# Designing a minibinder against ribosomal protein bS6

The target is small ribosomal subunit protein bS6 from Mycoplasmatota.

Target sequence: MSKYEIMMIVDPKADVKVAFDLLSEVFGKGVQKAEKLENNRLAYKIKKSEFGQYVLANVETEGSNISEFTRRTNIIKEVLKITCYQLR

Starting binder: GIEDLLNRMRDALQNDDAKAFLKTFKKIMKEIGREYSGKKEAFNNLIRAVEDKESELEEEIKKGKPRKVAVARVLLTQIEGFLENQ

All structures and binding outcomes here come from prediction, not measurement.

## 1. Q14->Y + E80->M

This pair is expected to hurt relative to the starting binder. Originally, binder Q14 in helix 1 rests against target R88, and binder E80 in helix 4 hydrogen-bonds to target Y85. Methionine cannot replace that bond, but the mutant cannot be placed reliably, and neither mutation can be blamed alone.

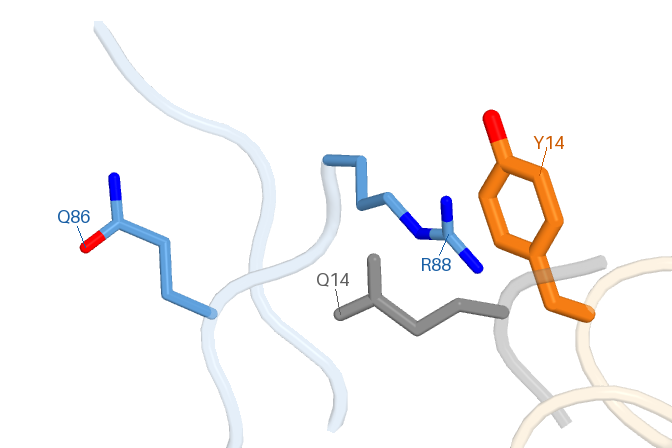
Q14->Y beside target Q86 and R88, with the old side chain gray, the new one orange and target residues blue. Dashes in these pictures mark polar contacts in a single prediction; the text counts only contacts that most of the models share.

## 2. R73->E

Predicted affinity decreases sharply. Binder R73 in helix 4 forms a salt bridge with target E5 and lies against target M7 and Y85, all strand residues. The mutant has no dependable pose, but glutamate would plausibly turn the attraction to E5 into repulsion.

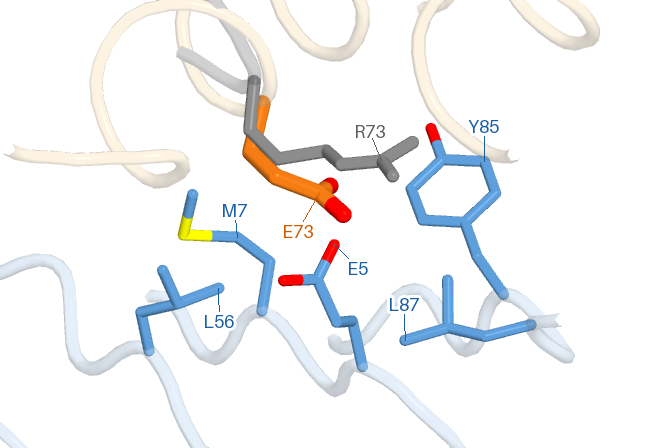
R73->E near target E5, M7 and Y85.

## 3. Q78->D

This mutant outperforms the start in silico and becomes the running best. Binder Q78 in helix 4 hydrogen-bonds to target Y54 and the backbone of target R41 and A43. Aspartate keeps only the Y54 bond, and binder L46 and A70 lose packing too. These losses do not explain the gain, though a shorter side chain may fit better beside the target loop.

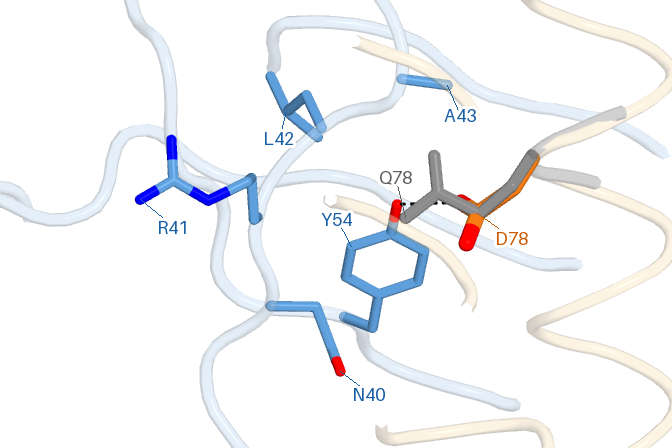
Q78->D near target R41, A43 and Y54.

## 4. R73->L

Leucine is predicted to be damaging. It touches target E5, I6, M7, T83 and Y85, and binder helix 1 gains contact with Y85. However, the E5 salt bridge disappears, as do hydrogen bonds from binder Q14 to target Q86 and binder T77 to target Y85. Extra packing apparently cannot repay those polar losses.

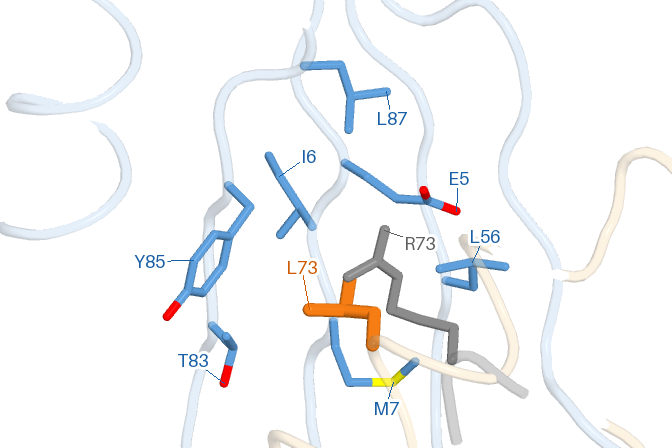
R73->L among target E5, I6, M7, T83 and Y85.

## 5. Q14->N + S37->A + D78->Q

The combination is far inferior by the score. In the running best, binder Q14 hydrogen-bonds to the backbone of target Q86 and R88, whereas the shorter asparagine only grazes R88. Binder loop position 37 makes no lasting contact either way. Restoring Q78 recovers its backbone bonds but undoes the favorable mutant 3, so positions 14 and 78 may both contribute.

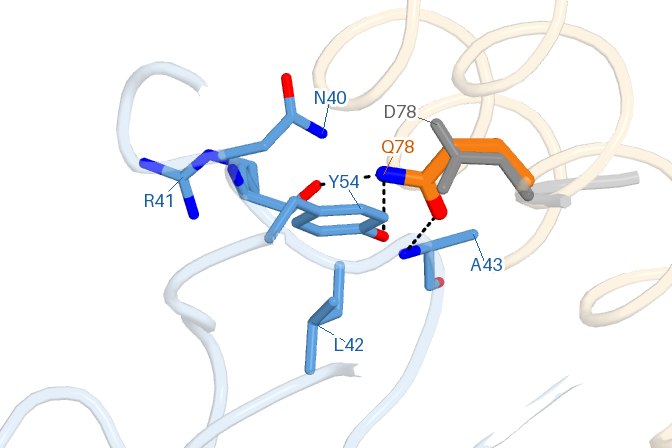
D78->Q near target R41, A43 and Y54.

## 6. K53->T + D78->N

These mutations are predicted to be tolerated, with no real gain, so the running best stands. In binder helix 3, position 53 trades a hydrogen bond to the target R41 backbone for one to target N39. Binder N78 keeps the bond to target Y54 and adds one to the target A43 backbone. Short length may matter more than charge at 78, though the paired mutation clouds this.

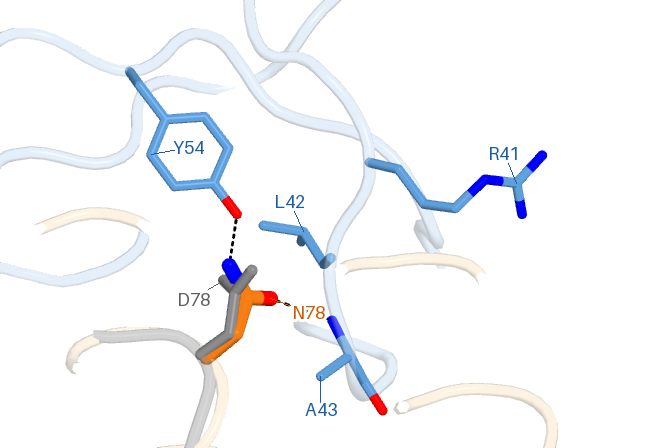
D78->N beside target A43 and Y54.

## 7. Q14->S + L46->M + R67->V

This mutant underperforms in silico. Serine loses binder Q14's bonds to the backbone of target Q86 and R88, and valine loses binder R67's faint contact with target L37. Binder M46 and A70 settle against target A43 and L37, respectively, but this seemingly fails to offset the missing bonds.

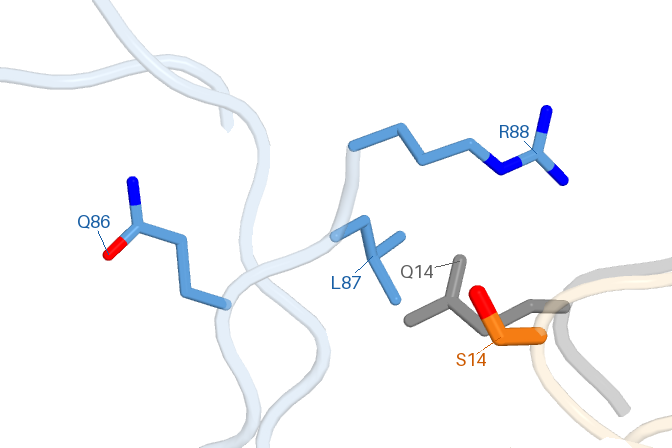
Q14->S beside target Q86, L87 and R88.

## 8. N45->I + A49->Q + G81->I

Predicted affinity decreases. Binder position 45 stays peripheral, while Q49 keeps alanine's contacts with target R41 and A43 and adds bonds to their backbone. Binder I81 reaches target I46 and K81, where glycine only skims target Y44. The contacts do not explain the decline, although larger side chains could hinder a close fit.

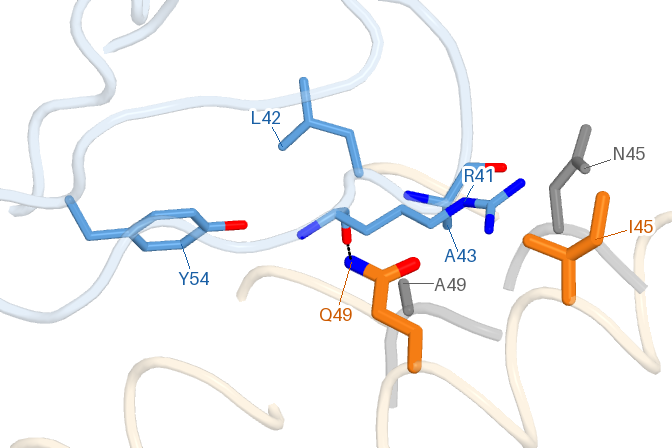
A49->Q and N45->I near target R41, L42 and A43.

## 9. D16->R + A70->V

The pair is expected to help, and both mutations are carried forward. Binder A70 in helix 4 scarcely reaches target L37 and L56, whereas valine nestles against both, and binder R67 gains a salt bridge with target E35. Filling a hydrophobic gap is the likeliest explanation. Binder loop position 16 has no stable contact before or after, but its charge reversal could contribute.

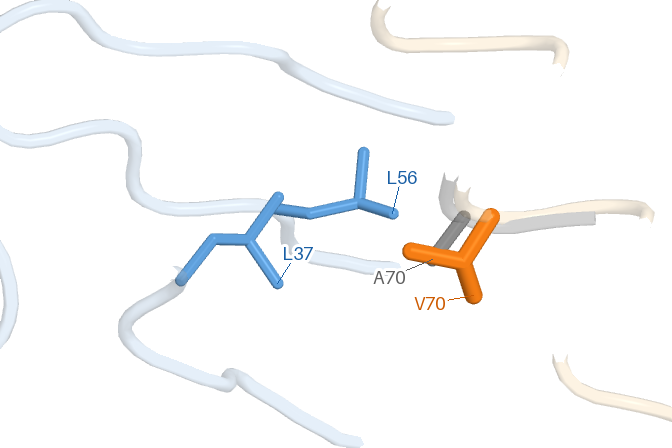
A70->V beside target L37 and L56.

## 10. Q14->R + N45->W + N85->Y

Together these are predicted to be severely damaging. Binder R14 gives up glutamine's backbone bonds and puts a positive charge beside target R88. That may outweigh the additions: binder W45 bonds to the target L42 backbone and meets target A43 and E50, while binder Y85 retains contact with target Y44 and adds target I46.

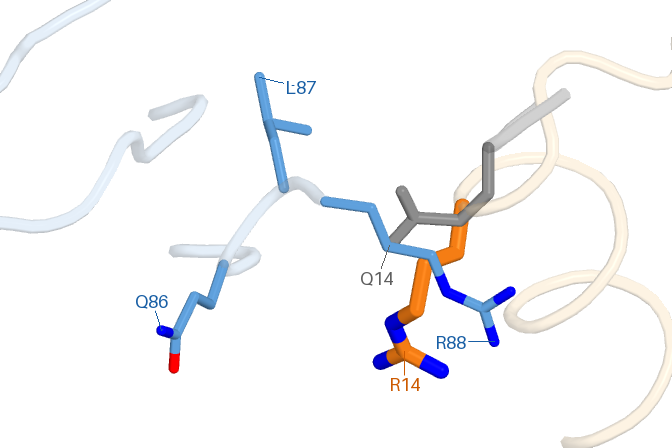
Q14->R beside target Q86, L87 and R88.

## 11. E84->S

Predicted affinity is essentially unchanged, and serine is not adopted. Binder position 84 in helix 4 loses its salt bridge with target K81, while binder N15 gains a hydrogen bond to target R88. Either the bridge is worth little or the new bond compensates.

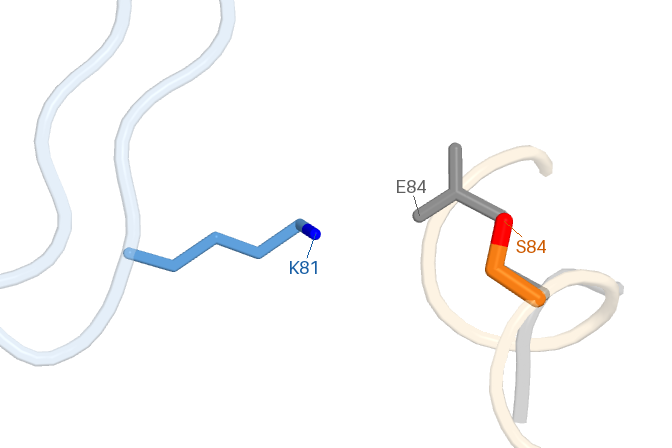
E84->S near target K81.

## 12. A49->Q + R73->V + G81->K

This mutant underperforms badly in silico. It yields no trustworthy pose, so its contacts are unknown. Valine cannot reproduce binder R73's salt bridge with target E5, a probable cost. Binder positions 49 and 81 also grow, as in mutant 8, and may add to the penalty.

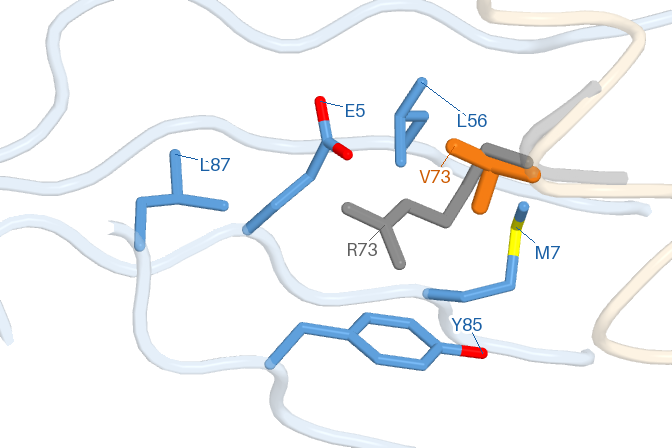
R73->V, overlaid on the earlier design's pose, near target E5, M7 and Y85.

## 13. T77->V

Valine is predicted to be advantageous and joins the running best. Binder T77 in helix 4 touches target M7 and hydrogen-bonds to target Y85. Valine, similar in size but without the hydroxyl, makes nonpolar contact with both, and binder N15 gains a bond to target R88. The patch around M7 appears to prefer a hydrophobic partner.

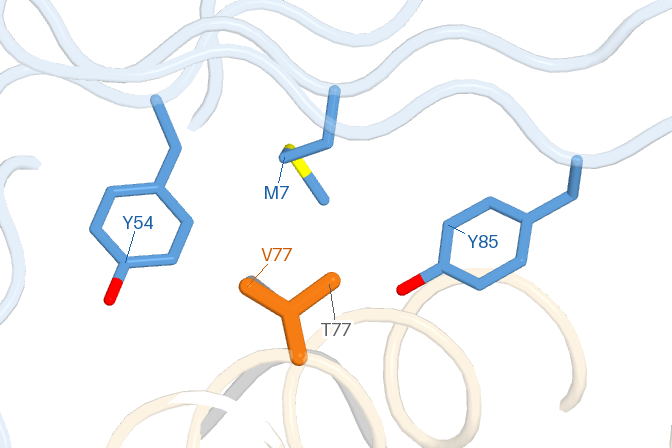
T77->V among target M7, Y54 and Y85.

## 14. R73->L

On this newer background, predicted affinity decreases steeply. Binder L73 lies against target E5, M7 and Y85 but cannot form arginine's salt bridge. Read with mutants 2 and 4, this suggests that target E5 needs a positive partner when the binder covers it.

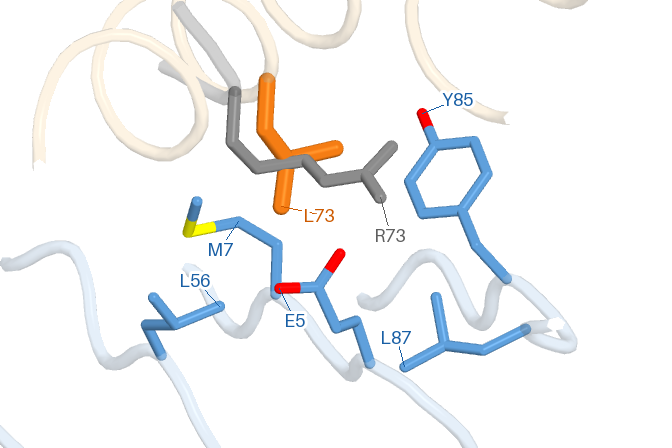
R73->L near target E5, M7 and Y85.

## 15. L13->R

This mutation is expected to hurt greatly. Binder L13 in helix 1 has no persistent target contact. Arginine forms a salt bridge with target E5, but binder Q14 loses its bonds to the backbone of target Q86 and R88. The new charge may disturb helix 1 to reach an acid that binder R73 already serves.

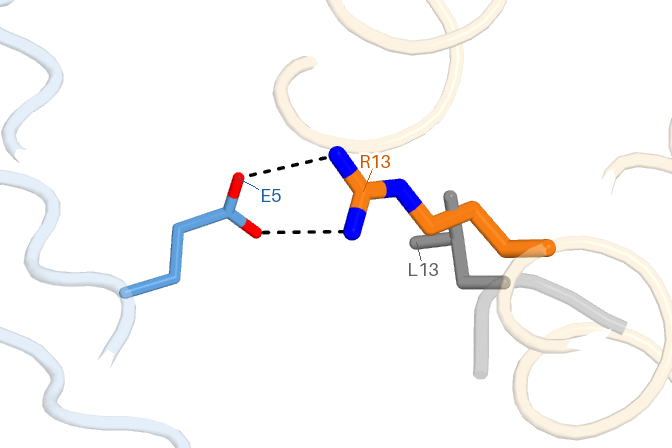
L13->R beside target E5.

## 16. D11->E + E56->R + V77->F

The triple mutant is superior by the score and becomes the running best. Where binder V77 meets target M7 and Y85, phenylalanine spreads across target M7, I9, Y54, K81 and T83. Binder E11 forms a salt bridge with target R88, which the shorter aspartate only brushes, and binder position 56 stays off the interface. Broader strand coverage and the new bridge are both plausible causes, but neither is tested alone.

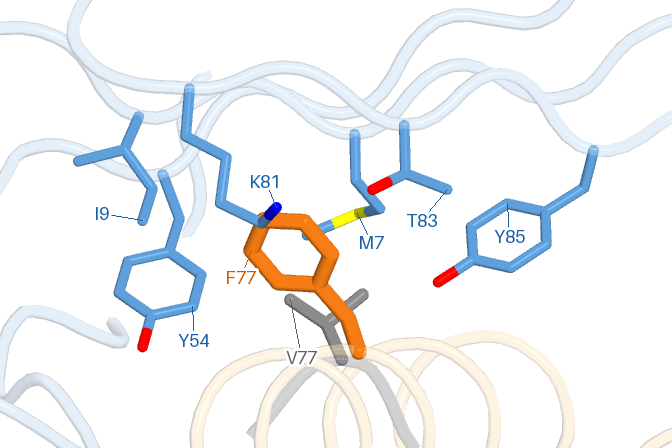
V77->F among target M7, I9, Y54, K81, T83 and Y85.

## 17. N45->L + A49->W + R73->M

This set is predicted to be highly damaging. No reliable complex emerges, so the reasons are tentative. Methionine lacks the charge that pairs binder R73 with target E5, and tryptophan may be too bulky where binder A49 meets target R41 and A43.

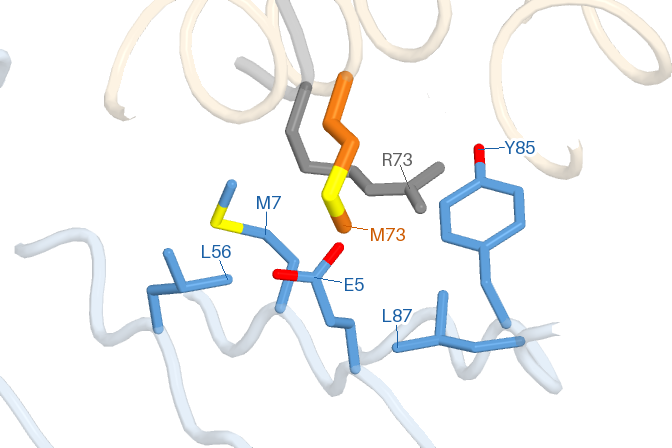
R73->M near target E5, M7 and Y85.

## The final design and what the predictions favor

Mutant 16 is the overall best, far outperforming the start in silico with a confidently predicted interface. It carries D11->E + D16->R + E56->R + A70->V + T77->F + Q78->D.

Final binder: GIEDLLNRMREALQNRDAKAFLKTFKKIMKEIGREYSGKKEAFNNLIRAVEDKESRLEEEIKKGKPRKVVVARVLLFDIEGFLENQ

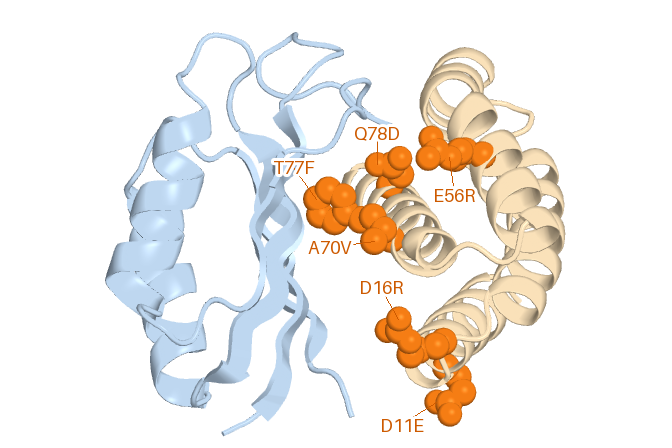
The final complex, with the target pale blue, the binder pale orange and side chains that differ from the start as orange spheres.

The predictions favor a binder whose helix 4 carries most of the interface: arginine at 73 to pair with target E5, a hydrophobic side chain at 77 over target M7, and a short polar one at 78 to bond with target Y54. In binder helix 1, they point to glutamine at 14 for the backbone of target Q86 and R88. Binder V70 near target L56 and binder E11 near target R88 also look useful, although positions 11, 14 and 70 are only mutated alongside others.

The predictions disfavor replacing binder R73 or introducing arginine at 13. Combinations that replace binder Q14 or enlarge binder A49 and G81 also fare poorly, while binder E84 appears dispensable. Above all, they argue against adding contacts at the expense of the salt bridge to target E5 or the backbone bonds at target Q86 and R88.